# Side-chain replacements in a nanobody designed against a Tistrella DUF4865 protein

The target was a DUF4865 domain-containing protein from Tistrella, and the sequence used may represent a single domain of it. The site consisted of one face of a helix, the neighbouring strands and a few loop residues.

Target sequence: MLALQYTVRLKADVDADMIRRRVAERGSLYDNHPGLVMKSFLLNEEDQVYAPFYIWRSEEDWKQFVFGDLFANLAAAFGRPRVRTWFVLGFGHGACTDQPRFAVREVDVIAPETSLEAVREREAALQAQMLTKPGLYAHSIALDADRWELVRYSLWCNEAASRDAAVGAQSDCVNTYEVLHFSEPGGRG

Starting nanobody (VHH) sequence: EVQLLESGGGLVQPGGSLRLSCAASGFTSSNYVSSWVRQAPGKGPEWVSAISGSKNYIDYADSVKGRFTISRDNSKNTLYLQMNSLRAEDTAVYYCAKLDPPFSGRTLYRGQGTLVTVSS

The two are predicted to dock like this:
Amino acid sequence: MLALQYTVRLKADVDADMIRRRVAERGSLYDNHPGLVMKSFLLNEEDQVYAPFYIWRSEEDWKQFVFGDLFANLAAAFGRPRVRTWFVLGFGHGACTDQPRFAVREVDVIAPETSLEAVREREAALQAQMLTKPGLYAHSIALDADRWELVRYSLWCNEAASRDAAVGAQSDCVNTYEVLHFSEPGGRG
Amino acid sequence: EVQLLESGGGLVQPGGSLRLSCAASGFTSSNYVSSWVRQAPGKGPEWVSAISGSKNYIDYADSVKGRFTISRDNSKNTLYLQMNSLRAEDTAVYYCAKLDPPFSGRTLYRGQGTLVTVSS
């Protein structure tokens, strides 16, 4: 299971209105995409970024996407973006079953001296706690093995609930987003 | 099939103690993260405590720190919650929950719960 994200910086010819229209027109193309666990079409209008977040079932599904027509279309629209790719360590659904409307990404550094087994156990316990929070739709924890960072990603049904997403991180390590469209072809289960 | 069965709930006076148990079946390993979650009448669920499979990670909600102790017996696949200095606000249905190993993409397993009533 792989997580990936790219970020498009908004500018005069690629603005928030263009992104909203594009997502309204094309978002449904992902709703039944084979091998896609989920896609979140993420906008932060204050930060002027569009940053879709994906979870793929396998590396093969990701390779088929990247060499397929959907990726070719986004590359034509935005230029070929830098794609960050992470190994998913855990993924689960929370108590909220409504459409997610807000997302939070938190990046946390793994200290070089810390046991990876201890990290694994701590993150599993933190995820178990997260999955009980009101308003949570889903939570994932992924490993960036290039930078030795944890990437925590959460989907929330309302903005107020999303304010409880961060776990001890500094504000510059946390990114928040509006979810413009959400595709989960296999559903919750 | 994974099954969780909570027991040890009941009526207790303020300041009293109870020990909750959660028997697990359908597991072949003790490497599950285990937790206690409670739900008071008319309220949403509240996370209480978690313990890792190795027991190296233990954490508590601030509302129960110093009064509650989570433990596990891996040879019996049993989770415990020792509750001391009980208060009226501890009145709730208590559930045990388990998250699948090694790197679960699953919803937490939860039992049927056991009722704790703290009342004079």

Nothing was measured in a laboratory: all structures were predicted, and each effect was judged by computation from the modelled interface. Residues are numbered sequentially along each chain, without an antibody numbering scheme.

In the starting model, the binder's CDR1, CDR2, part of CDR3 and framework residues Val37 and Trp47 lay along the target helix, between Arg120 and Thr132. CDR3 also reached the target strand carrying Leu89 and Phe91. Each step made one replacement in the best design so far and was compared with that design.

## Step 1: p.Arg106Ser

Arg106 in CDR3 formed a main-chain hydrogen bond with target Phe91. Its replacement by serine was predicted to be damaging and was not kept. The variant could not be placed reliably on the target, so no particular contact explained the result.

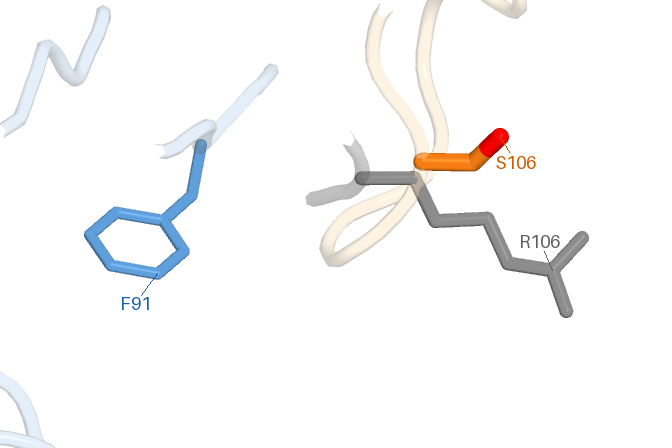
Close-up of p.Arg106Ser, with the old side chain in gray, the new one in orange and target Phe91 in blue. Throughout, dashed lines are the polar contacts of just the one model drawn; the text counts only contacts that most of the models share.

## Step 2: p.Ser104Tyr

Ser104, also in CDR3, was likewise bonded backbone to backbone with target Phe91. With tyrosine here the design ranked worse, and serine stayed. The predicted pose was too uncertain to interpret.

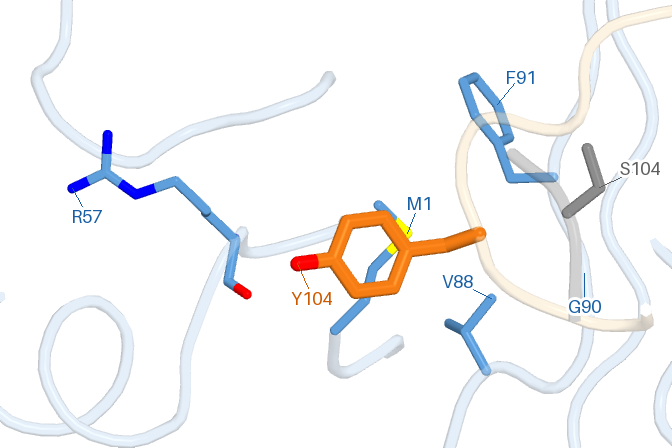
The p.Ser104Tyr variant laid onto the earlier pose, with target Met1, Arg57, Val88, Gly90 and Phe91.

## Step 3: p.Gly105Ser

Gly105 lay between those two CDR3 residues and only grazed target Phe91. Serine was predicted to be beneficial and was carried forward. Its contacts with target Met1 and Phe91 were marginal and explained little, although replacing a flexible glycine may have steadied the loop.

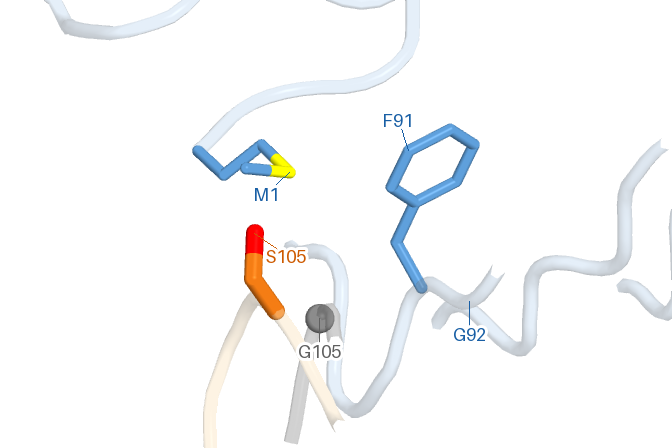
The p.Gly105Ser replacement beside target Met1, Phe91 and Gly92.

## Step 4: p.Ser105Asp

The new Ser105, in light contact with target Met1 and Phe91, was changed to aspartate. Computed binding went up sharply, and Asp105 was retained. It formed a salt bridge with target Arg57, a charge pairing unavailable to glycine or serine and the likely source of the gain. Elsewhere, binder Ser52 gained a hydrogen bond to target Glu121 and binder Arg106 one to the backbone of target Leu89, while binder Pro102 lost its packing against target Arg120.

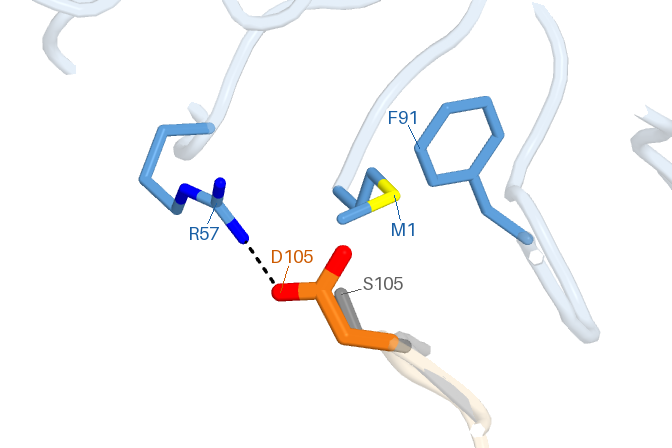
The p.Ser105Asp replacement with target Met1, Arg57 and Phe91.

## Step 5: p.Phe103Gly

Phe103 in CDR3 rested against both Leu89 on the target strand and Arg120 on the target helix. The glycine variant ranked far worse and was discarded. Gly103 made no consistent contact, binder Ser104 lost its backbone bond to target Phe91, and binder Asp105 lay against Phe91 without its salt bridge. The ring therefore seemed both to supply packing and to position the neighbouring loop residues.

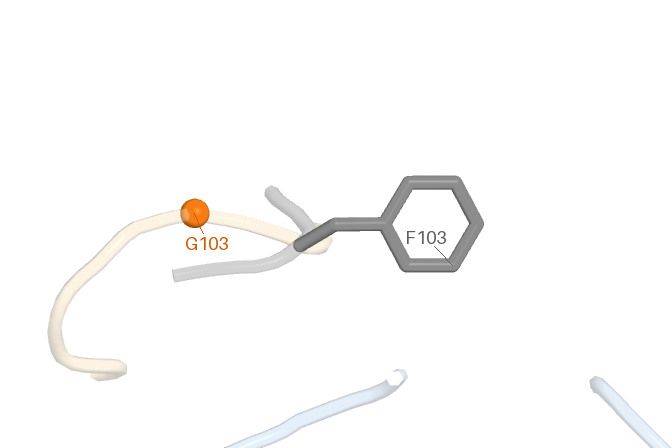
The p.Phe103Gly replacement, with the old binder laid onto the new pose and no target residue near enough to draw.

## Step 6: p.Pro101Met

Pro101 in CDR3 made only glancing contact with target Arg120. Methionine was predicted to be advantageous and joined Asp105 in the best design so far. Met101 lay against target Arg120, Glu121 and Ala124, and its backbone hydrogen-bonded to Arg120. The long, flexible side chain probably covered helix surface that the compact proline ring could not reach.

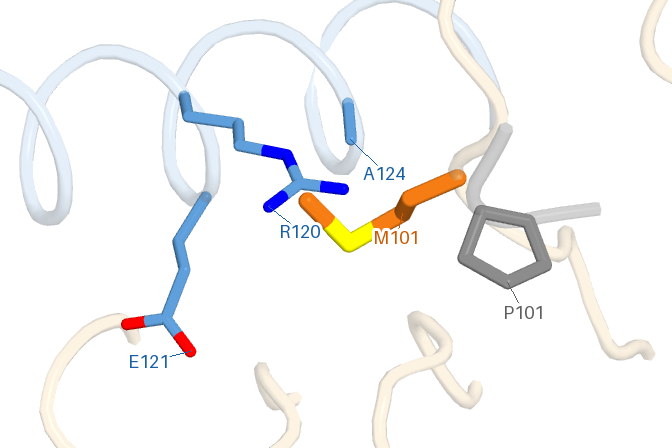
The p.Pro101Met replacement with target Arg120, Glu121 and Ala124.

## Step 7: p.Ser52Thr

Ser52 in CDR2 touched target Glu121 and hydrogen-bonded to it. Threonine was predicted to be neutral and was not adopted. It preserved both interactions, presumably because it places a hydroxyl at the same distance from the main chain. Binder Ser54 lost its backbone bond to Glu121, while binder Val33 and Leu99 gained contact with target Ala128 and Leu131, respectively.

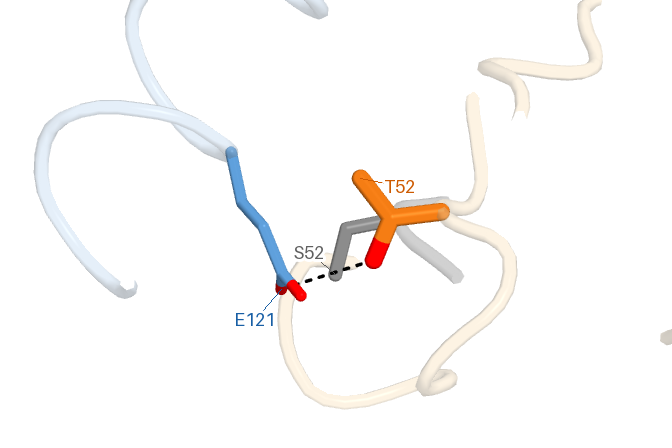
The p.Ser52Thr replacement beside target Glu121.

## Step 8: p.Ser104Tyr

Ser104, still paired with the backbone of target Phe91, was replaced by tyrosine in a binder now carrying Met101 and Asp105. Computed binding went down, so serine remained. Tyr104 kept the backbone bond, and the contacts gave no clear cause. The ring may have added bulk without finding a useful partner.

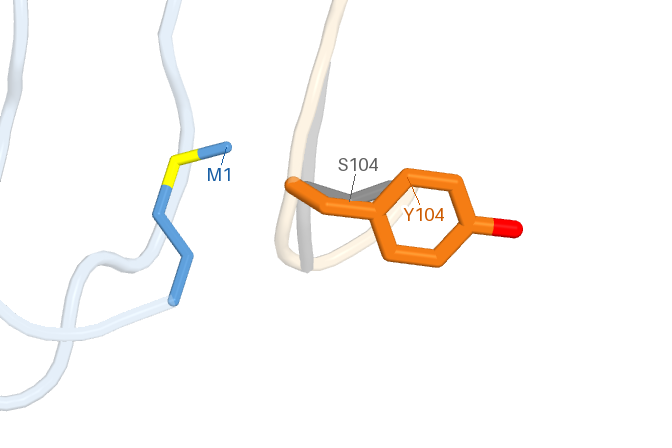
The p.Ser104Tyr replacement near target Met1.

## Step 9: p.Phe103Gly

Phe103, lying against target Leu89 and Arg120, was changed to glycine, this time with binder Met101 present. The replacement was predicted to be deleterious and was dropped. Gly103 scarcely reached Leu89. Binder Met101 and Ser54 lost their backbone bonds to the helix, and binder Leu99 no longer packed against target Gln127. New contacts from binder Ser104 to target Met1 and the Val88 backbone apparently could not make up for the missing ring.

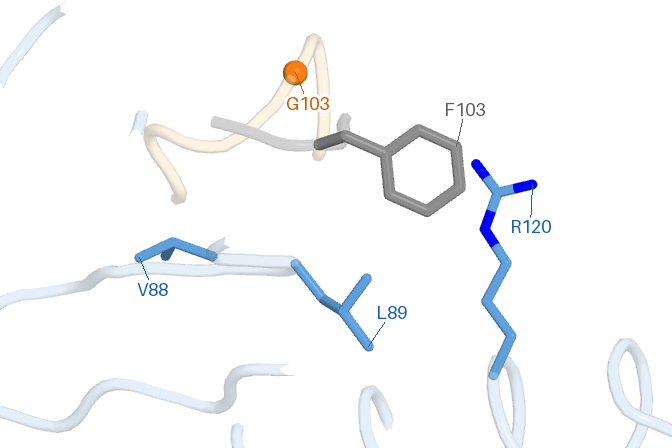
The p.Phe103Gly replacement with target Val88, Leu89 and Arg120.

## Step 10: p.Tyr57Asn

Binder Tyr57 in CDR2 covered Arg122 and Ala125 of the target helix. Asparagine was predicted to be severely damaging, and tyrosine was kept. Asn57 merely brushed target Glu121 and Arg122, and binder Ser54 lost its backbone bond to Glu121. A short polar amide probably could not substitute for the broad aromatic surface.

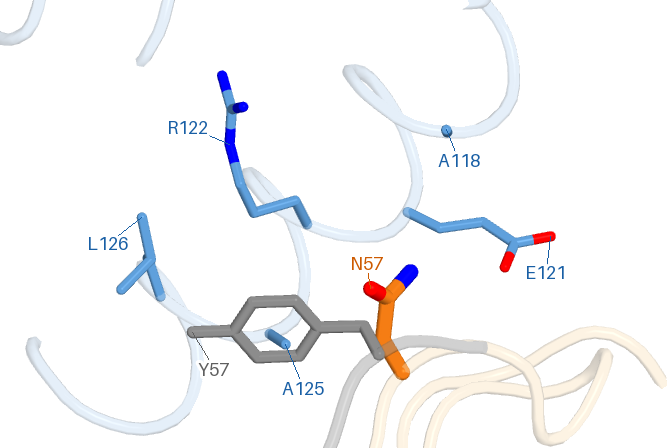
The p.Tyr57Asn replacement with target Ala118, Glu121, Arg122, Ala125 and Leu126.

## Step 11: p.Leu108Phe

Leu108 in CDR3 sat on a nonpolar patch formed by target Ala128 and Leu131. Phenylalanine ranked about the same, so leucine stayed. Phe108 touched the same residues, and binder Leu99 gained contact with Leu131. The patch appeared to accept either hydrophobic side chain.

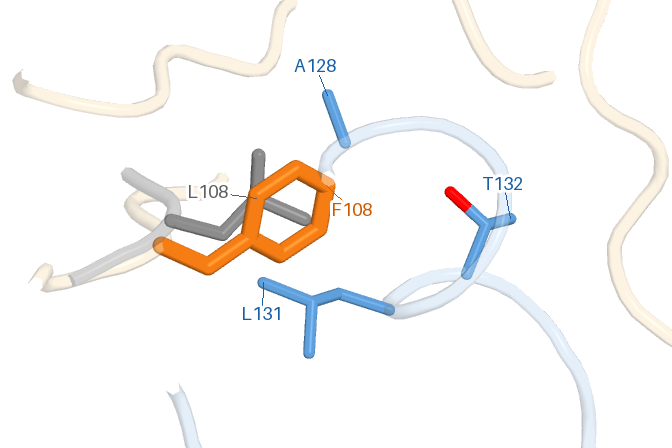
The p.Leu108Phe replacement with target Ala128, Leu131 and Thr132.

## Step 12: p.Arg106Asn

Besides its main-chain bond with target Phe91, binder Arg106 by now lay against target Gly90 and hydrogen-bonded to target Gln127 and the Leu89 backbone. With asparagine, computed binding fell steeply, and the variant was set aside. Asn106 kept these contacts except the bond to Leu89, perhaps for lack of reach. Binder Met101 also lost contact with target Glu121, while binder Leu99 gained contact with target Ala124.

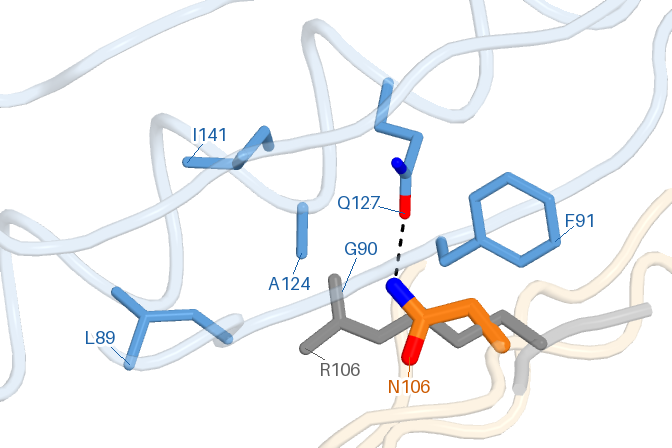
The p.Arg106Asn replacement with target Leu89, Gly90, Phe91 and Gln127.

## Step 13: p.Gly53Leu

Gly53 in CDR2 was in marginal contact with target Glu121. Leucine was predicted to be tolerated, with no advantage, and was not carried forward. It too only skimmed Glu121, suggesting that the added side chain lay largely outside the interface.

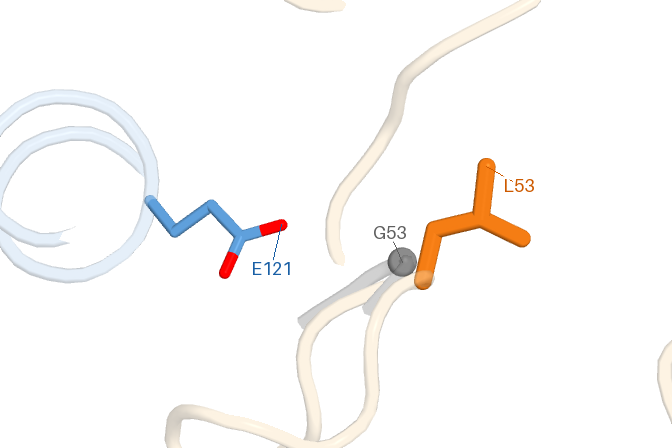
The p.Gly53Leu replacement near target Glu121.

## Step 14: p.Arg106His

Binder Arg106, which linked target Leu89, Gly90 and Phe91 to Gln127 on the helix, was replaced by histidine. The variant ranked worse and was not kept. His106 retained all these interactions and also packed against Gln127. As with asparagine, binder Met101 lost contact with target Glu121 and binder Leu99 gained it with target Ala124. The local contacts did not explain the decline, though arginine's length or positive charge may have mattered.

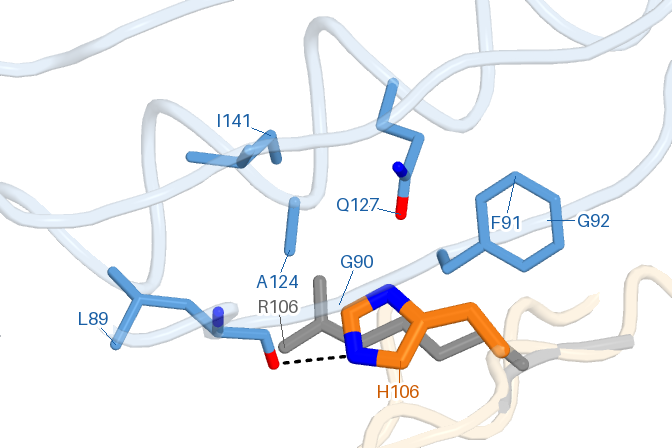
The p.Arg106His replacement with target Leu89 to Gly92, Ala124 and Gln127.

## Step 15: p.Arg106Tyr

The same arginine, bonded to target Leu89, Phe91 and Gln127, was next changed to tyrosine. This was predicted to be strongly deleterious, and arginine remained. Tyr106 kept only the contact with target Gly90. The binder also lost the Ser104 backbone bond, the Asp105 salt bridge and the packing of Leu99 against target Gln127. The large, rigid ring probably displaced the loop from the strand.

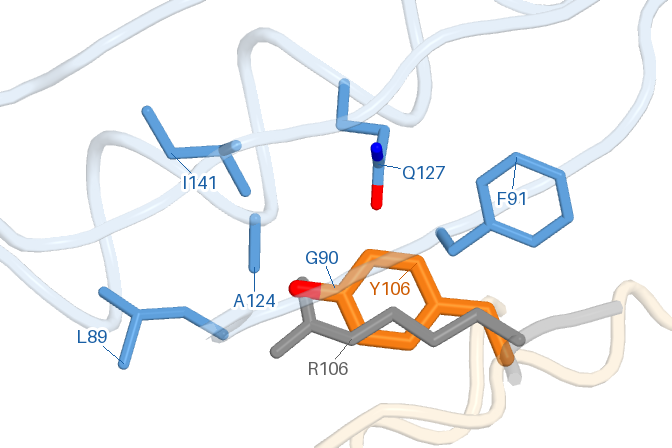
The p.Arg106Tyr replacement with target Leu89, Gly90, Phe91, Gln127 and Ile141.

## Step 16: p.Ser52Asn

Binder Ser52, hydrogen-bonded to target Glu121, was replaced by asparagine. The design ranked far worse, leaving serine in place. Asn52 still touched and bonded to Glu121, while binder Ser54 lost its backbone bond. Because the neutral threonine variant had lost that bond too, the contacts did not account for the drop. The longer amide may have fitted less comfortably than a hydroxyl.

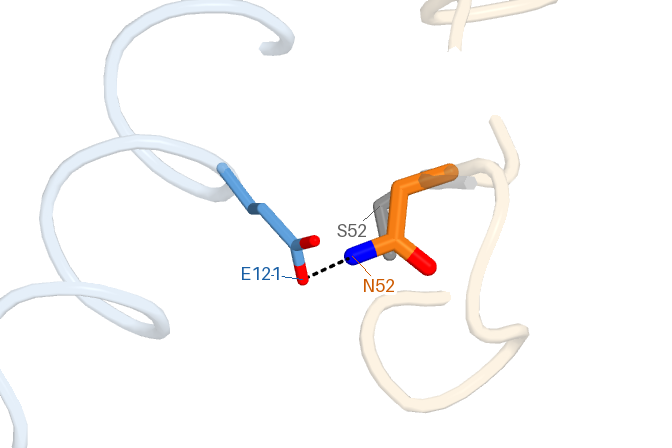
The p.Ser52Asn replacement beside target Glu121.

## Step 17: p.Leu108Trp

Binder Leu108, resting on target Ala128 and Leu131, was changed to tryptophan. Computed binding went down markedly, and leucine was retained. No dependable pose emerged. Since phenylalanine had been tolerated, the larger indole may have exceeded the available space.

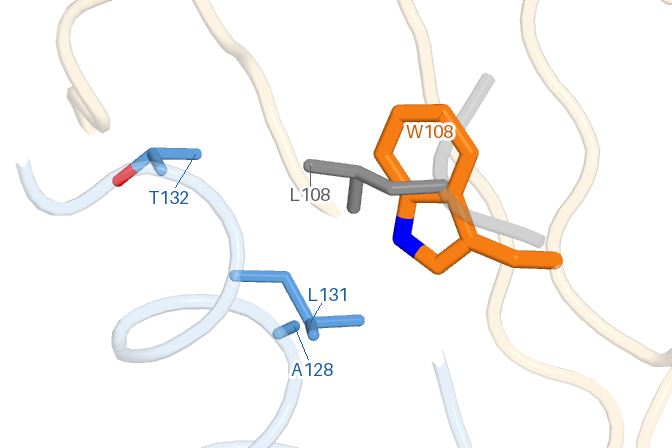
The p.Leu108Trp replacement with target Ala128, Leu131 and Thr132.

## The design with p.Pro101Met and p.Gly105Asp

The best design overall was that of step 6, which differed from the start by Met101 and Asp105. It ranked far better than the starting nanobody, and its interface was predicted with confidence.

Final sequence: EVQLLESGGGLVQPGGSLRLSCAASGFTSSNYVSSWVRQAPGKGPEWVSAISGSKNYIDYADSVKGRFTISRDNSKNTLYLQMNSLRAEDTAVYYCAKLDMPFSDRTLYRGQGTLVTVSS

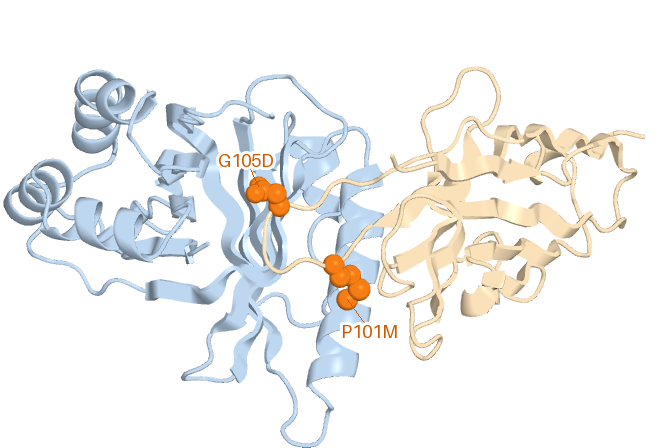
The whole final complex, with the target in pale blue, the binder in pale orange and the side chains of binder Met101 and Asp105 as orange spheres.

## What the predictions favored

The predictions favored a CDR3 that engaged the target's strand and helix together. Along the strand, this meant backbone bonds from binder Ser104 and Arg106 to target Phe91, with an acidic residue between them to pair with target Arg57. Binder Phe103 and Arg106 each spanned strand and helix, and arginine outranked every alternative tried.

Along the helix, the preferred binder had methionine at 101 against target Arg120, Glu121 and Ala124, a small hydroxyl side chain at 52 for target Glu121, and tyrosine at 57 over target Arg122 and Ala125. Leucine or phenylalanine at 108 suited the target's Ala128 and Leu131 patch, and the peripheral position 53 accepted glycine or leucine.

The predictions argued against removing the binder's rings at 57 and 103, replacing Arg106, or introducing asparagine at 52, tyrosine at 104 or tryptophan at 108.